Side-chain requirements of a minibinder against a Fusobacterium protein

The surface covered by the binder combines a methionine-bearing helix with neighbouring strands and loops, and is largely nonpolar with charged residues around it. It belongs to a pyridoxamine 5'-phosphate oxidase-like domain-containing protein from Fusobacterium. All structures and binding effects described here come from computation, not measurement.

Target sequence: MNENKKIFLQIMNDNSDIAIATSIDNIPNIRYVSFYYSEKENKVYFMTFKNSPKTVDFSKNSNVTFSTVPKNDYNYVKATGILKKSEKTPEDLKDAFCSKLPDAKMMIEQGKGFIEVYEISFSIAVISLNRMKTEIINL

Starting binder, 63 residues: QDIEEFLRKFLAYAFKAVAKLRGDPNFIEKLEKIMKEKIKDFDPEIQKEMKKMLKKFIRMFLR

Co-folded model of the target and the binder:
Amino acid sequence: MNENKKIFLQIMNDNSDIAIATSIDNIPNIRYVSFYYSEKENKVYFMTFKNSPKTVDFSKNSNVTFSTVPKNDYNYVKATGILKKSEKTPEDLKDAFCSKLPDAKMMIEQGKGFIEVYEISFSIAVISLNRMKTEIINL
Amino acid sequence: QDIEEFLRKFLAYAFKAVAKLRGDPNFIEKLEKIMKEKIKDFDPEIQKEMKKMLKKFIRMFLR
């Protein structure tokens, strides 16, 4: 595993939230979600209420950009990809979300029937490092 | 444990409240008001845990 991929994985694992940019008819919108990144599948997963306002944007245009939220070191990951409703259930991802949000188990269990899973597929990511360096990673 | 049972009932109430408030452009603010009023029914240490849970609920599902 090369150094840039190690840094990518570190940032994805150390962050619990991403901003997602979507658009309808060239009008952009930004939402924040809690997420889980699967290295095996190379996908970002998040959960939301069924029929929430943000899912309207997803249904109109599947092209999205996401970014982690920079912390004190200003490091972040950004990627453009395809968003769609996932075949995974909230139960499938319960343990993964719990690794970042300990109470996710209880929330997912109580949310049965109210929530669904979305996934973002992407092949290229951009890493911003040390406020001055940008790297591109092929995934 | 008693706290876990209270938190699960609180969450169940929260999911139902969101379902009732769908379509309201201010539903997060209204949800917070409803849930914070519900929290007042409990002892202070339980209230503290319920407030924490409400923040996590909003962070995970409603932003």

In the binder's first helix, E4, L7, R8 and L11 lie along target M106, while F15 sits among target F49, M107, Q110, G111, F114 and I115. The third helix brings M60 and F61 against nonpolar residues around target M107. Binder R8 forms a salt bridge with target E109, K56 with target D103, and R59 and R63 with target D17. Each mutant is made from, and compared with, the current lead, initially this design.

1. The predicted verdict on F57->M is essentially unchanged binding. In the third helix, both the ring and the flexible methionine only graze target M107, so there seems little to gain or lose. The starting design remains the current lead.

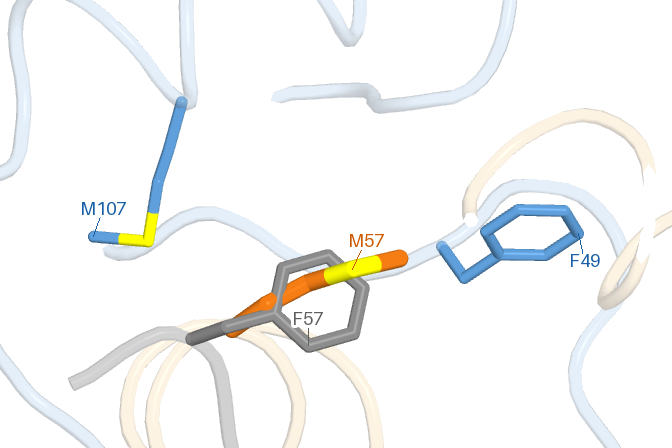
F57->M beside target F49 and M107, with the old side chain in gray, the new one in orange and target residues in blue. The close-ups each come from a single predicted structure, whose polar contacts are dashed; a bond that most other predictions lack is treated as absent in the text.

2. With R59->K, the binder is predicted to grip the target about the same. Lysine keeps the positive charge and the salt bridge to target D17, which probably explains the tolerance, although binder R63 loses its own bridge to D17. The mutation is not retained.

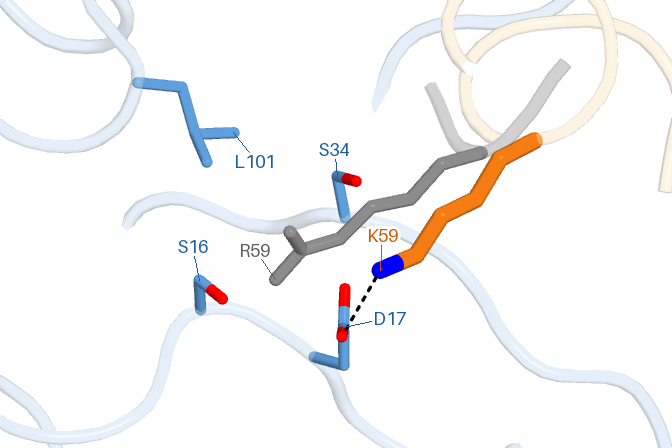
R59->K with target S16, D17, S34 and L101.

3. F15->T is predicted to be highly detrimental to binding. Threonine still meets target F49 and F114 and hydrogen-bonds to the backbone of Q110, but gives up the ring's contacts with M107, G111 and I115. A small polar side chain probably leaves this largely nonpolar pocket underfilled.

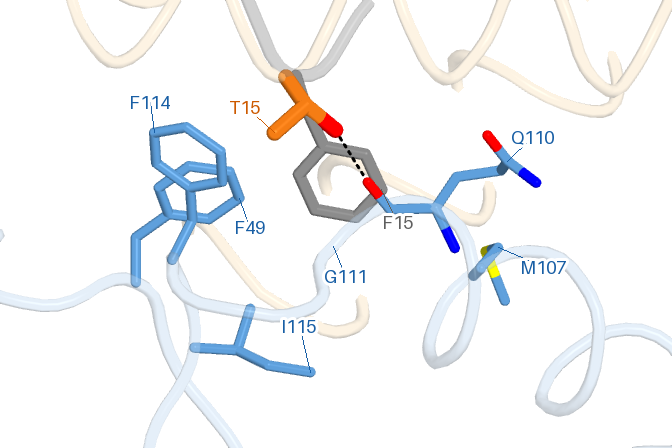
F15->T among target F49, M107, Q110, G111, F114 and I115.

4. For the binder carrying F61->V, the modelled association is disfavored relative to the current lead. Phenylalanine rests against target M47, M107 and I115, with its backbone hydrogen-bonded to T48, whereas valine engages only F49. Binder M60 also loses target F97 and I108, suggesting that the shorter side chain unsettles its neighbour too.

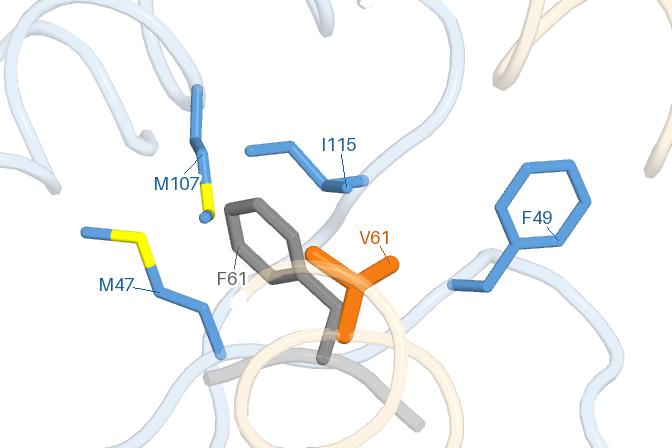
F61->V with target M47, F49, M107 and I115.

5. Once L7->H/K16->R is made, the predicted interaction is undermined. In the first helix, histidine keeps leucine's contact with target M106, and arginine, like lysine, only brushes target F114. Elsewhere, binder R8 loses its salt bridge and M53 its hold on target D103 and M107. A polar ring may suit M106 less well, but neither mutation is isolated.

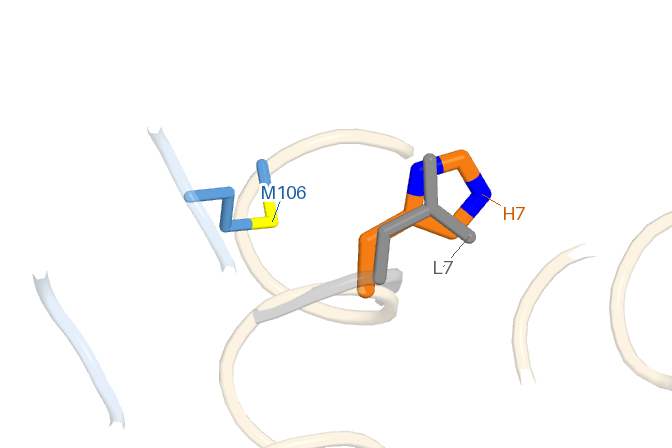
L7->H beside target M106.

6. The predicted grip of the I3->L/R22->I mutant tightens. Position 3 has no lasting target contact with either residue. In the loop after the first helix, arginine only skims target F49, N51 and S52, whereas isoleucine settles against F49 and S52. Nonpolar contact with the F49 ring is a plausible cause, though the mutations are not tested separately. Both are carried forward in the new current lead, where binder F57 and F61 also lie against target F49.

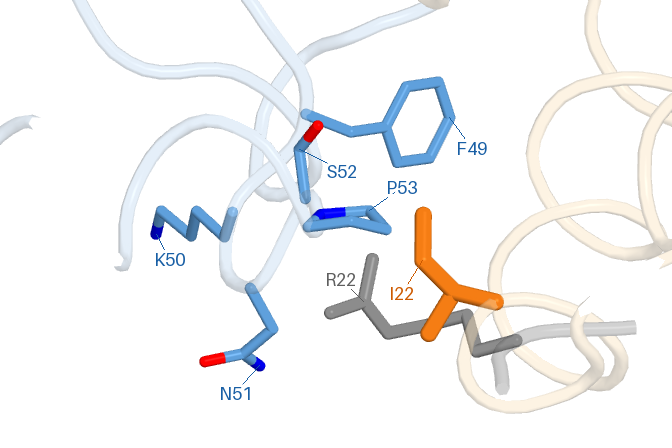
R22->I with target F49, K50, N51, S52 and P53.

7. The predicted verdict on A12->V/F57->L is reduced binding. Position 12, in the first helix, stays at the fringe of target Q110, while leucine at 57 trades firm contact with target F49 for glancing ones with F49 and M107. The lost contact between rings may matter, as may valine's poorer fit to a helix.

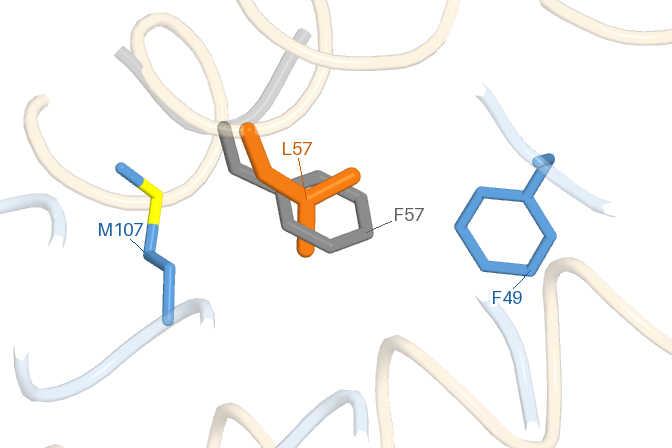
F57->L with target F49 and M107.

8. With E4->Q/F61->Y, the binder is predicted to grip the target much worse. Glutamine keeps the contact with target M106. Tyrosine keeps the phenylalanine's contacts and adds a hydrogen bond to the backbone of target M107, while binder R8 loses its salt bridge. Burying a hydroxyl in nonpolar surroundings could cost more than the new bond returns, but the effect cannot be assigned to tyrosine alone.

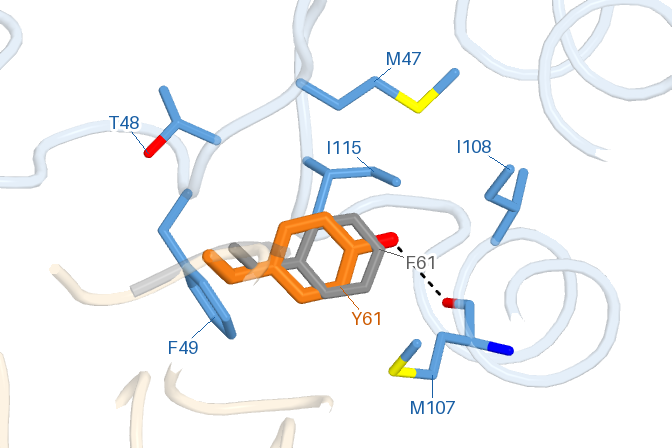
F61->Y among target M47, T48, F49, M107, I108 and I115.

9. K56->L/F61->I is expected to be detrimental to binding. Leucine in the third helix still touches target D103 and M107 but cannot form lysine's salt bridge to D103. Isoleucine retains target F49, M107 and I115 and gains a backbone hydrogen bond with F49, yet, like valine, misses M47. Either loss could contribute.

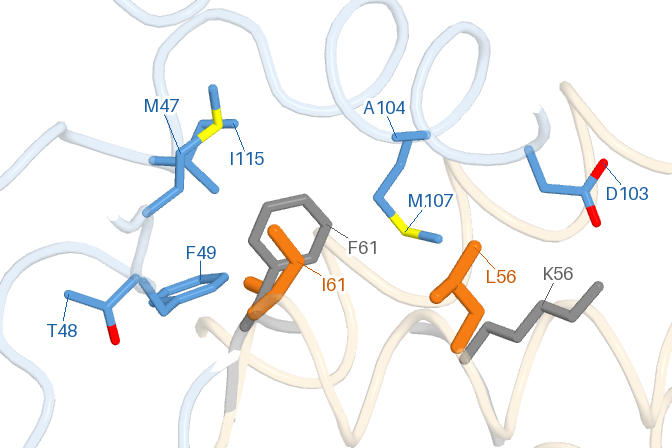
K56->L/F61->I with target M47, F49, D103, M107 and I115.

10. For the binder carrying E4->D, the modelled association is on par with the current lead. The shorter acid keeps both the charge and the contact with target M106, so length appears to matter little here. The mutation is not retained.

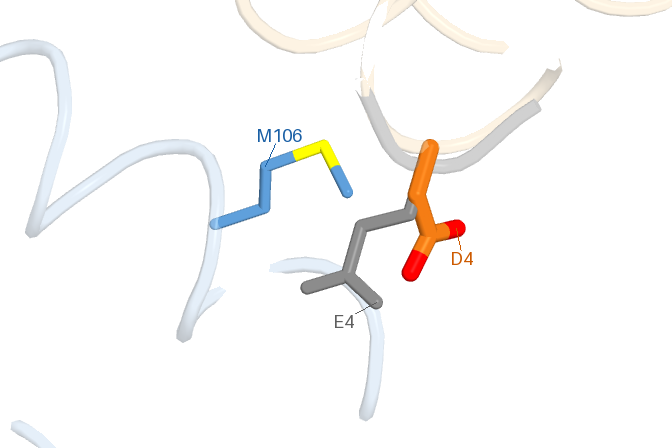
E4->D beside target M106.

11. Once M60->E is made, the predicted interaction is weakened. Methionine reaches target F97, A104, M107 and I108. Glutamate keeps only M107 of these and hydrogen-bonds to target S34. That bond probably cannot repay the lost nonpolar contact and the cost of bringing a charge into this recess.

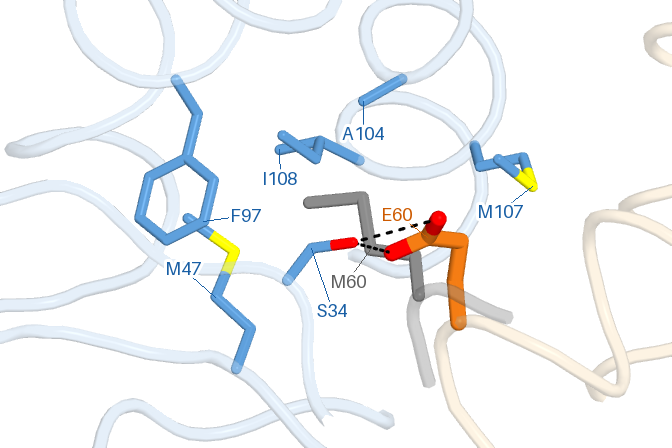
M60->E with target S34, M47, F97, A104, M107 and I108.

12. The predicted grip of the I22->L/M53->H mutant loosens. Leucine only skims target F49 and S52, which isoleucine contacts closely. Histidine, in the third helix, loses methionine's contact with target M107 and hardly reaches D103. Both sites fit less snugly, and their shares of the effect are unresolved.

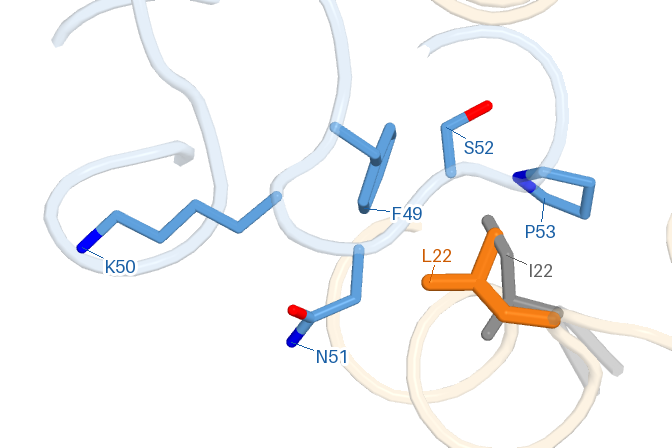
I22->L with target F49, K50, N51, S52 and P53.

13. The predicted verdict on F15->H/R59->K is greatly reduced binding. Lysine keeps the salt bridge to target D17 and was neutral in mutant 2, which points toward position 15. Histidine preserves the ring's contacts and adds hydrogen bonds to the backbone of target M107 and Q110. The pocket therefore seems to need nonpolar character as well as bulk.

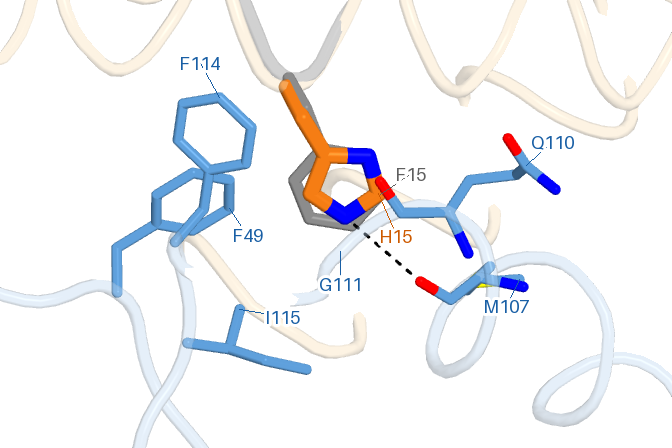
F15->H among target F49, M107, Q110, G111, F114 and I115.

14. With L7->A/M60->V, the binder is predicted to grip the target far less well. Alanine still touches target M106, but valine loses target F97, A104 and I108 and only grazes M107. Binder M53 also loses its contacts. Valine is nonpolar, so position 60 may need reach too, although the smaller residue at 7 could share responsibility.

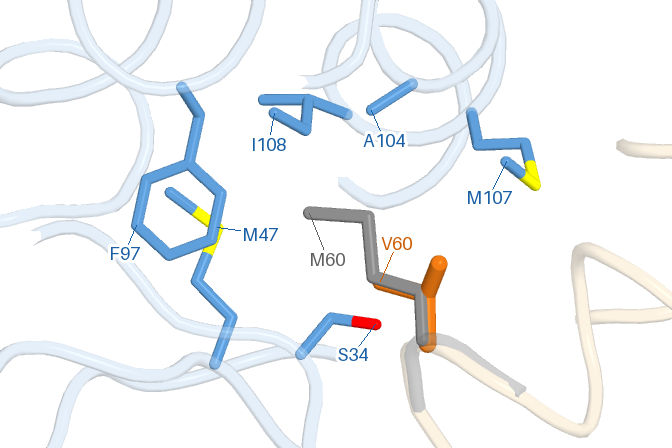
L7->A/M60->V, shown at position 60 with target S34, M47, F97, A104, M107 and I108.

15. M53->L/F57->M is predicted to be detrimental to binding. Leucine keeps target M107 but loses D103, and methionine at 57 contacts M107 in place of F49. F57->M alone was neutral in the starting design, where the ring had no firm contact with F49, so either that newer contact or the change at 53 may explain the difference.

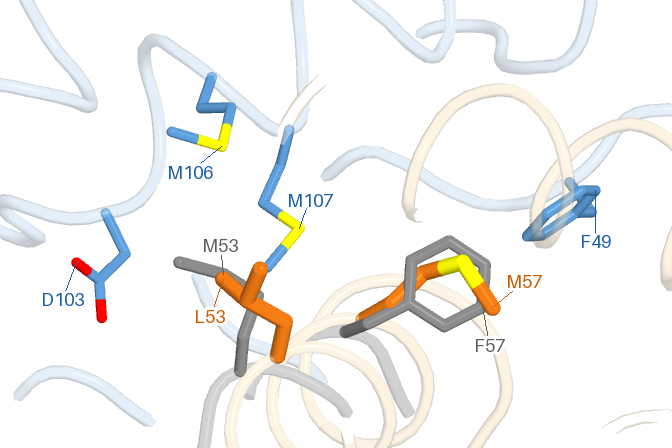
M53->L/F57->M with target F49, D103, M106 and M107.

16. For the binder carrying R59->K, now on the current lead, the modelled association is on par with that lead. The salt bridge to target D17 again persists, and the neutral result supports histidine as the cause of the loss in mutant 13. Binder F57 and F61 both lose target F49 here without evident cost, which cautions against leaning on those contacts to explain other mutants. Arginine is kept.

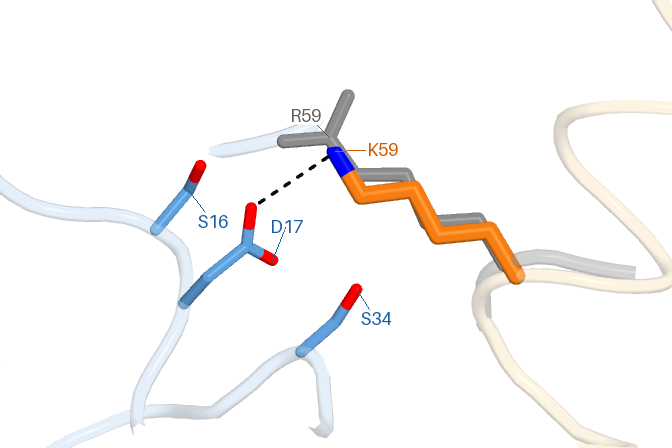
R59->K with target S16, D17 and S34.

17. Once F27->V is made, the predicted interaction is strengthened. Neither residue at this position in the second helix makes lasting contact with the target, so the contacts do not explain the gain. An effect on the binder's own packing is possible. The mutation is carried forward into the current lead.

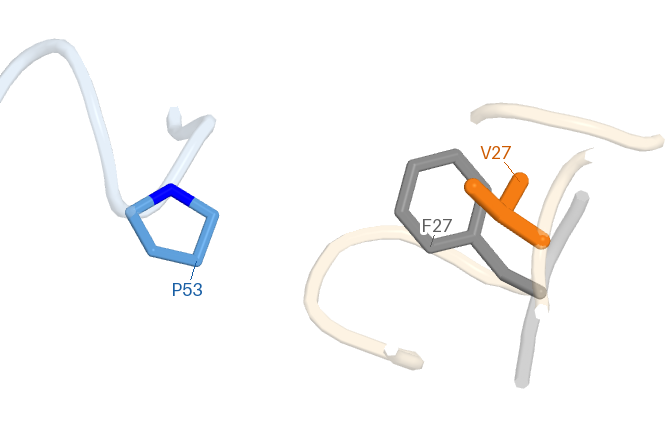
F27->V with target P53.

18. The predicted grip of the F15->W mutant loosens sharply. Tryptophan gains target I115 and a hydrogen bond to the backbone of M107, but loses phenylalanine's nonpolar contact with M107. Binder I22, K56 and M60 also lose contacts, with target S52, M107 and I108 respectively. The larger ring may push the surrounding interface out of place, and it is not retained.

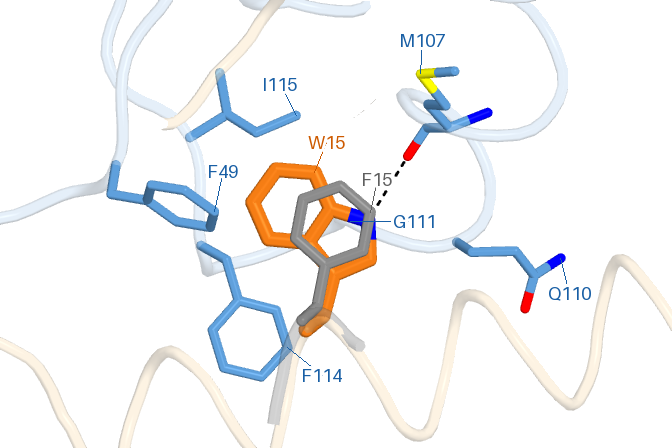
F15->W among target F49, M107, Q110, G111, F114 and I115.

The best design overall is mutant 17, which carries I3->L/R22->I/F27->V. It is predicted to bind far better than the starting design, and its interface is modelled with confidence.

Final binder: QDLEEFLRKFLAYAFKAVAKLIGDPNVIEKLEKIMKEKIKDFDPEIQKEMKKMLKKFIRMFLR

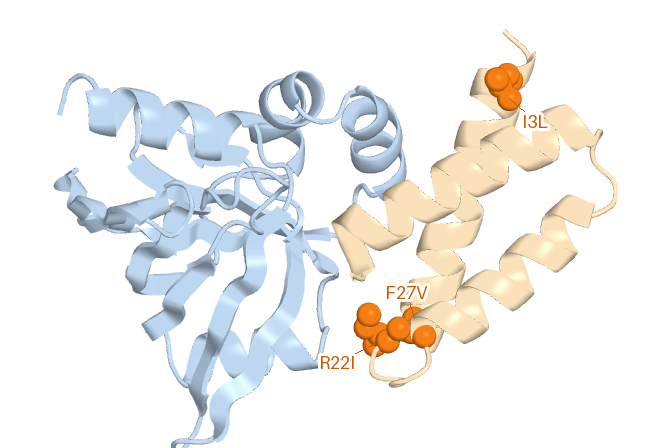
The final complex, with the target in pale blue, the binder in pale orange and side chains that differ from the start as orange spheres.

The predictions favor a binder that covers target F49, M107 and their nonpolar neighbours with closely fitting side chains. Binder position 15 is best served by phenylalanine, since smaller, more polar and larger replacements all fare much worse. Position 60 favors the long, uncharged methionine that reaches target F97, A104 and I108, and position 61 a phenylalanine spanning target M47, M107 and I115. Isoleucine at 22, against target F49 and S52, and binder L7, M53, K56 and F57 are also worth keeping, though the support for them comes from paired mutations.

Around this core, the predictions accept arginine or lysine at 59 opposite target D17 and either acid at 4, and they favor valine over phenylalanine at 27, outside the interface. They argue against shortening the side chains at 15, 60 and 61 or placing polar groups there, even where a new hydrogen bond to the target results.